Mutating a nanobody against a cupin domain-containing protein

The target is a cupin domain-containing protein from Myxococcota: MQIGHGPPSRRQAMFGGHGEVLVWDLLAGQPAAPFTSVLSCVLEAGGHVGRHVQQRDSEIVVGLTGCGEATVDGRAQPFGPGTVVFLPFRSTLELRNERADAPLRYLIVKATPAASEPKPAPARDDEPPER

The starting nanobody, numbered sequentially rather than by an antibody scheme, is: EVQLQESGGGLVQAGGSLRLSCAASGRTSDINWYGWFRQAPGKEREFVAEIIVRFGITYYADSVKGRFTISRDNAKNTVYLQMNSLKPEDTAVYYCAARLRGGGGELYWGQGTQVTVSS

The two are predicted to dock like this:
């Protein structure tokens, strides 16, 4: 698997935000339990991924380049190269690319929740399909 | 509903310094970001420097890094661009920009201030 290889999916205004997110699905359907997704993402300059709940998976988000803000369960923090954010099942994430002239690049790793966690809720309003 | 006014531009000899100011008014408590851009004759407007208000983090275009410094007065709605070691290629109209946290990502622009660097 190789970050940024091949054509991305293009998503607009994710979760009520604004701007474009480019998404590469690095697993591409390969079995990788307990991991359900590995995504390479680019949020355009000034872009905003709106607040959303982790409805199906726990998630790790790893900053690669750029500078932005991650808000986890309502608490904002800087997000950039080397930042690692853990999002347990049902936690919330909001992501902003603060830079005006540079993309925010990051990885998302999703995994099934621990067995002791409640089952995932049905999709909520404004949640786009995972793909 | 945010207004930006630049000042401090002028004519300066190469190697000299200038300090630009940008005063914000209106919904200033909602501003989460300021930037400086510049536009030389016949060229597109280009990024110069930015500051992320919540964290005080700054970034610069490669062409100005080490020579220009963006800063913000903690208690004020004013952003500065300190320009040192000026070169003729820095000649441009300099624009202040701001972005509101609650908006759709659009930039609010000042009217611009002319900087002319003579050789």
């Amino acid at each position: 698997m190789q970050i940024g290889h091949g054509p991305p999916s293009r998503r607009q205004a994710m979760f009520g935000g604004h701007g474009e997110v480019l998404v590469w699905d690095l697993l591409a359907g390969q079995p990788a339990a307990p991991f359900t997704s590995v995504l390479s993402c680019v949020l355009e300059a000034g872009g905003h991924v709106g607040r959303h709940v982790q409805q199906r998976d726990s998630e790790i988000v790893v900053g690669l380049t750029g500078c932005g803000e991650a808000t986890v369960d309502g608490r904002a923090q800087p997000f950039g190269p080397g930042t690692v954010v853990f999002l347990p099942f049902r936690s919330t994430l909001e992501l902003r690319n603060e830079r005006a002239d540079a993309p925010l690049r990051y990885l998302i790793v999703k995994a099934t929740p621990a067995a002791s966690e409640p089952k995932p809720a049905p999709a909520r309003d404004d949640e786009p399909p995972e793909r | 509903e945010v207004q930006l006014q630049e000042s401090g531009g002028g004519l300066v000899q190469a190697g000299g310094s200038l300090r630009l100011s940008c005063a914000a008014s209106g919904r200033t408590s909602d501003i989460n970001w300021y930037g400086w851009f510049r536009q030389a004759p016949g060229k597109e407007r280009e990024f110069v420097a930015e500051i992320i208000v919540r964290f005080g983090i700054t970034y610069y275009a490669d062409s100005v890094k080490g020579r220009f410094t963006i800063s913000r007065d903690n208690a004020k709605n004013t952003v500065y661009l300190q320009m040192n070691s000026l070169k003729p290629e820095d000649t441009a109209v300099y624009y202040c920009a701001a972005r509101l946290r609650g908006g759709g990502g659009e930039l609010y622009w000042g009217q611009g201030t002319q900087v002319t660097v003579s050789s």

All structures and effects on binding described here are computed estimates, and none has been tested by experiment.

Grafting N32V+F55G+G105T onto the starting design greatly loosens its predicted grip on the target. Beforehand, F55 in the binder's CDR2 lies against target E69, Q77 and P78, while binder N32 and G105 only graze target E98 and H18, respectively. The variant has no reliable bound structure. Losing the aromatic ring is a plausible cause, but the three mutations cannot be separated.

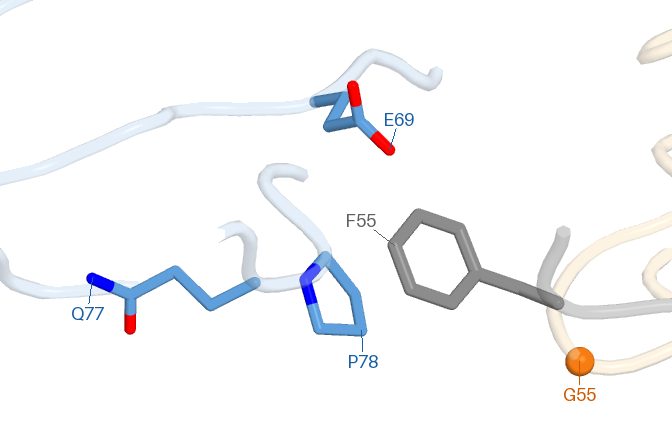
F55G beside target E69, Q77 and P78, with the old side chain in gray, the new residue in orange and target residues in blue. In every panel, a dashed line is a polar contact in that particular model; the text goes by what most predictions agree on, which may be fewer bonds.

Applied to the starting design, which is still the current lead, I52K+F55E+R101E strongly disfavors predicted binding. In the lead, binder I52 rests against target E98, and R101 in CDR3 forms a salt bridge with target E69. The variant cannot be placed with confidence. Both new glutamates replace residues that touch this acidic E69, so charge repulsion may contribute.

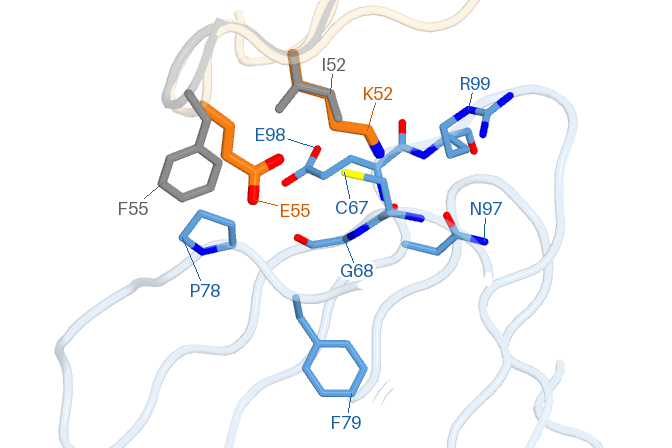
F55E and I52K, overlaid on the lead's pose, near target C67, P78, E98 and R99.

R54N+G103S+G105Q is expected to leave the nanobody binding much less tightly. Binder R54 pairs with target E69 and leans on A76, whereas the two CDR3 glycines merely brush target H18. No dependable complex emerges, which could reflect the missing salt bridge, a less flexible loop, or both.

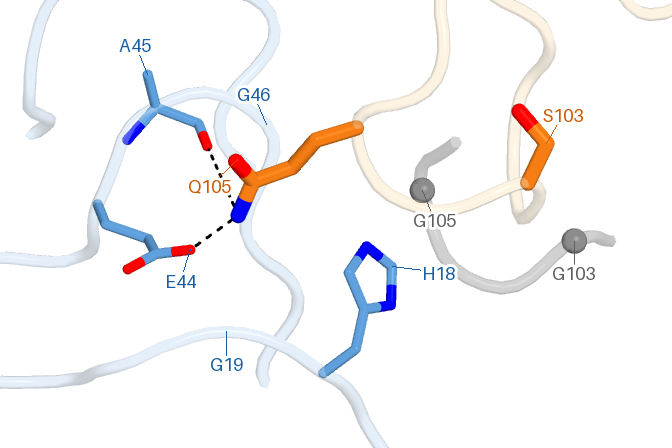
G105Q and G103S near target H18, G19, E44, A45 and G46.

Versus the current lead, the I57V+G104H variant is predicted to be by far the weaker binder. Binder I57 sits against target C67, and binder G104 makes slight contact with target H18. Valine shortens a nonpolar contact while histidine adds bulk to the loop, but with the bound arrangement uncertain, neither can be singled out.

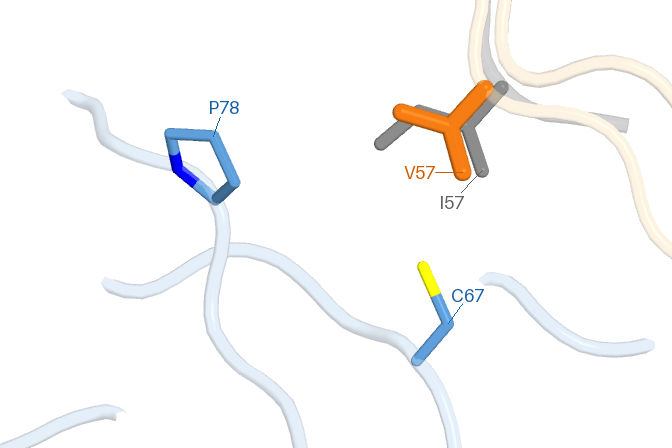
I57V beside target C67 and P78.

Against the current lead, G105E loses heavily on modeled binding. This binder glycine scarcely reaches target H18, yet replacing it leaves no convincing complex. Target E44 is nearby, so the added carboxylate may be repelled.

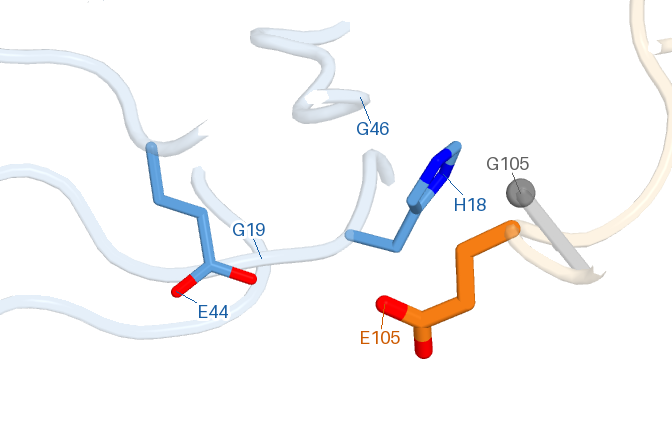
G105E near target H18, G19, E44 and G46.

Grafting G104D onto the current lead loosens its computed grip on the target. The glycine's glancing contact with target H18 becomes a hydrogen bond from the binder backbone, so the contacts do not explain the loss. The loop may prefer the conformational freedom of glycine.

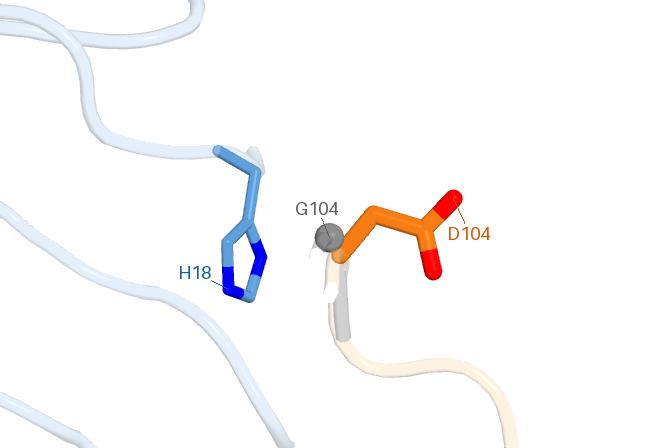
G104D beside target H18.

Applied to the current lead, Y59N is predicted to be roughly binding-neutral. Binder Y59 lies against target C67 and R99, and asparagine keeps only the contact with R99. The ring's reach to C67 therefore seems dispensable. The starting design remains the lead.

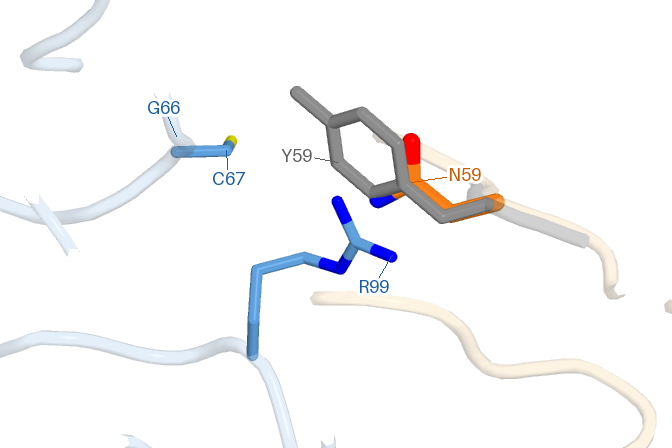
Y59N beside target G66, C67 and R99.

D30S+I52L is expected to leave the nanobody binding more tightly. Binder position 30 has no lasting target contact with either side chain, and leucine at 52 rests against target E98 as isoleucine does. Elsewhere, binder R54 gains packing against target E69, while binder R99 loses its salt bridge to target E98. Leucine's different branching may let CDR2 settle better, although this variant alone cannot assign the credit. Both mutations are carried forward.

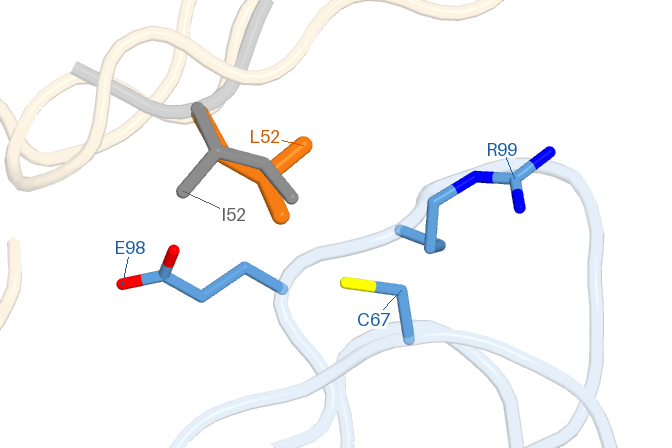
I52L beside target C67, E98 and R99.

Versus the current lead, the N32Q+L52K+R101L variant is modeled as a much weaker binder. In the lead, binder N32 hydrogen-bonds to target E98 and binder L52 lies against the same residue. Binder R101 forms salt bridges with target E69 and E98 and also contacts R96. The variant finds no trustworthy placement. Leucine cannot supply those salt bridges, lysine puts a charge in a packing position, and glutamine may be too long for the hydrogen bond. Any of these could matter.

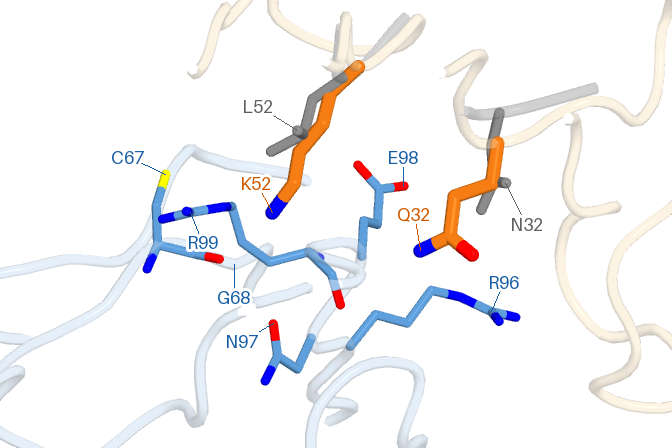
L52K and N32Q, overlaid on the lead's pose, near target C67, R96, E98 and R99.

Against the current lead, L52I loses on predicted binding. Both side chains touch target E98, but binder R54 gives up its packing against target E69. Because binder S30 stays in place, this reversal isolates the benefit of leucine. The two isomers are equal in size, which points to shape as the reason. L52 is retained.

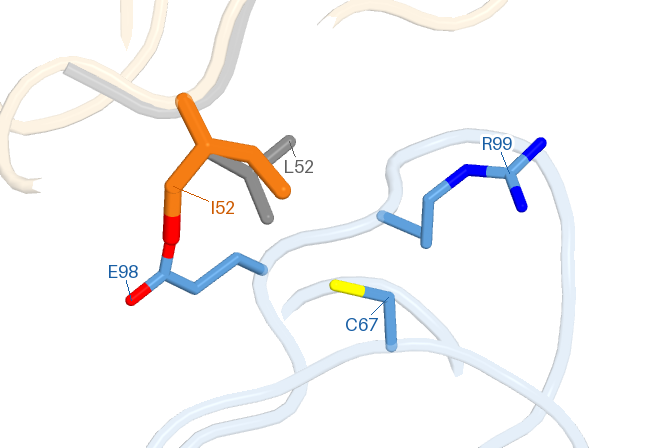
L52I beside target C67, E98 and R99.

Grafting N32S onto the current lead improves its modeled grip on the target. Serine keeps the hydrogen bond from this CDR1 position to target E98. Binder R99 now lies against E98 and regains its salt bridge with it, while binder L52 shifts from target E98 to target R99. The shorter donor may leave room for the binder's arginine to approach the glutamate. N32S joins the lead.

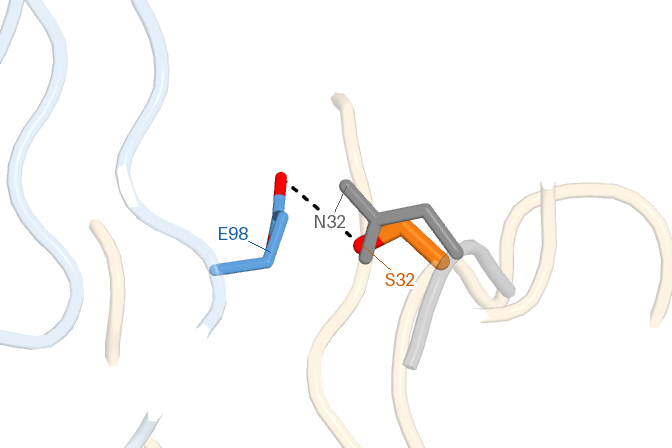
N32S beside target E98.

Applied to the current lead, W33M+R101Y+E106K favors predicted binding. Binder W33 touches target E98 and A100 and hydrogen-bonds to the E98 backbone; methionine keeps only the A100 contact. Binder R101 has a salt bridge to target E69 and a backbone hydrogen bond to target R96, but holds its positive charge close to that arginine. Tyrosine instead hydrogen-bonds to E69 and spreads across E69, R96 and E98. Binder position 106 makes no persistent contact before or after.

Around these sites, the binder's framework residues F37 and F47 gain contact with target A100, and binder S32 nestles against target E98. Binder E50 no longer sits close to the like-charged target D101. In exchange, binder F55 loses contact with target E69, and binder R99 loses its salt bridge to target E98. Less repulsion and broader packing plausibly outweigh these losses, though no single mutation can be credited. All three are carried forward.

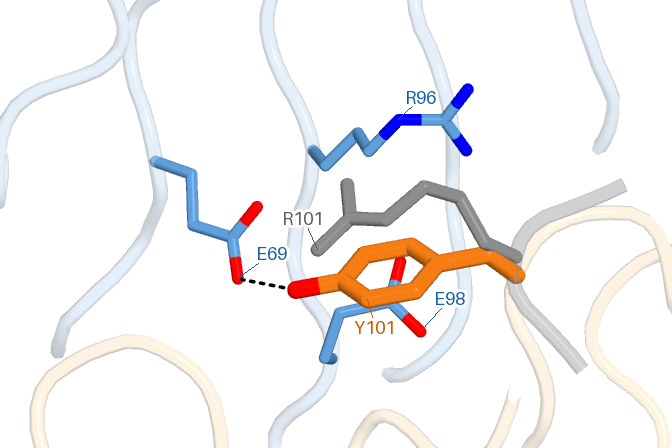
R101Y beside target E69, R96 and E98.

R54Q is expected to leave the nanobody binding far less tightly than the current lead. Binder R54 rests on target A76 and provides the only remaining salt bridge to target E69. With glutamine, which is polar but shorter and uncharged, no reliable complex forms in the model. This single mutation suggests that the charge pair is an important anchor.

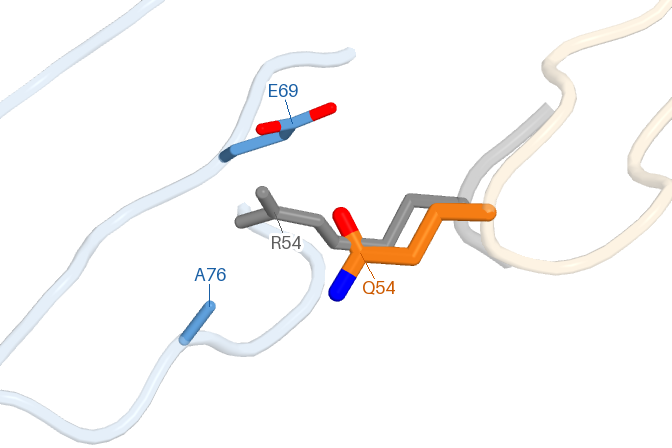
R54Q, overlaid on the lead's pose, beside target E69 and A76.

Versus the current lead, the M33Q+F55W variant is computed to be much the weaker binder. Binder M33 covers target A100, and binder F55 lies along target A76, Q77 and P78. The variant's position on the target is unresolved. A polar amide may suit the alanine poorly, or tryptophan may be too large for the phenylalanine's place, and the two effects cannot be told apart.

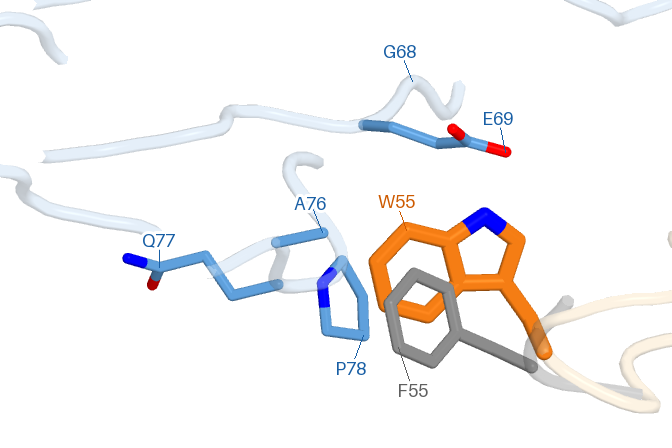
F55W, overlaid on the lead's pose, near target E69, A76, Q77 and P78.

Against the current lead, G105V roughly ties on predicted binding. The binder glycine skims target H18 and G46, whereas valine settles against target E44 and G46. Binder F55 and I57 also gain contacts with target E69 and P78, respectively, without evident benefit. Tolerance of valine suggests that the trouble with glutamate here is charge or length rather than the loss of glycine. The mutation is not kept.

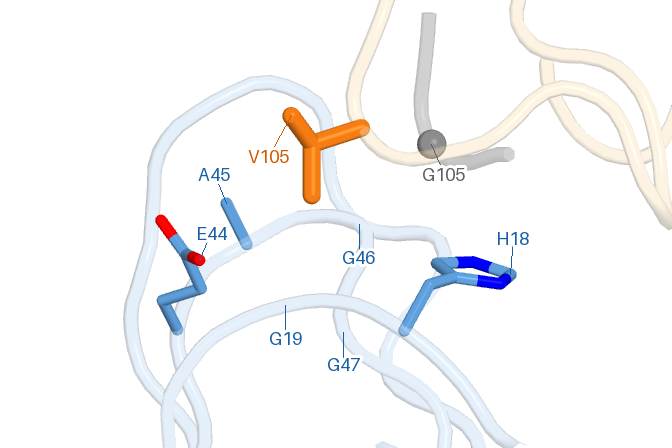
G105V near target H18, E44 and G46.

The best design overall carries D30S+N32S+W33M+I52L+R101Y+E106K. It has a confidently modeled interface and is predicted to bind far better than the starting nanobody. Its sequence is: EVQLQESGGGLVQAGGSLRLSCAASGRTSSISMYGWFRQAPGKEREFVAEILVRFGITYYADSVKGRFTISRDNAKNTVYLQMNSLKPEDTAVYYCAARLYGGGGKLYWGQGTQVTVSS

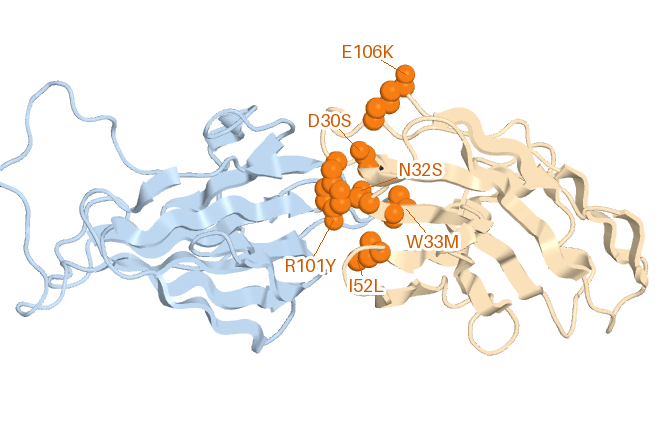
The final complex, with the target in pale blue, the binder in pale orange and side chains that differ from the start as orange spheres.

The predictions favor a binder that offers polar partners to target E69 and E98 and surrounds them with well-fitted packing. Target E69 calls for arginine at binder position 54. Target E98 suits a small hydrogen-bond donor, serine, at 32, with binder R99 bonding to the target backbone from E98 to A100. Leucine is preferred to isoleucine at binder position 52, against target C67 and R99.

Other predicted preferences rest on combined mutations and are less certain. They include a neutral aromatic donor at binder position 101 beside target R96, phenylalanine at 55 along target A76 to P78, and a nonpolar residue at 33 that joins binder F37 and F47 around target A100. Binder E50, never varied, keeps a salt bridge to target R99.

The binder tolerates asparagine at 59 and valine at 105. The predictions argue against removing the arginine at 54 or placing acidic residues at 104 or 105. More tentatively, they also disfavor lysine at 52 and replacing F55 with glycine, glutamate or tryptophan.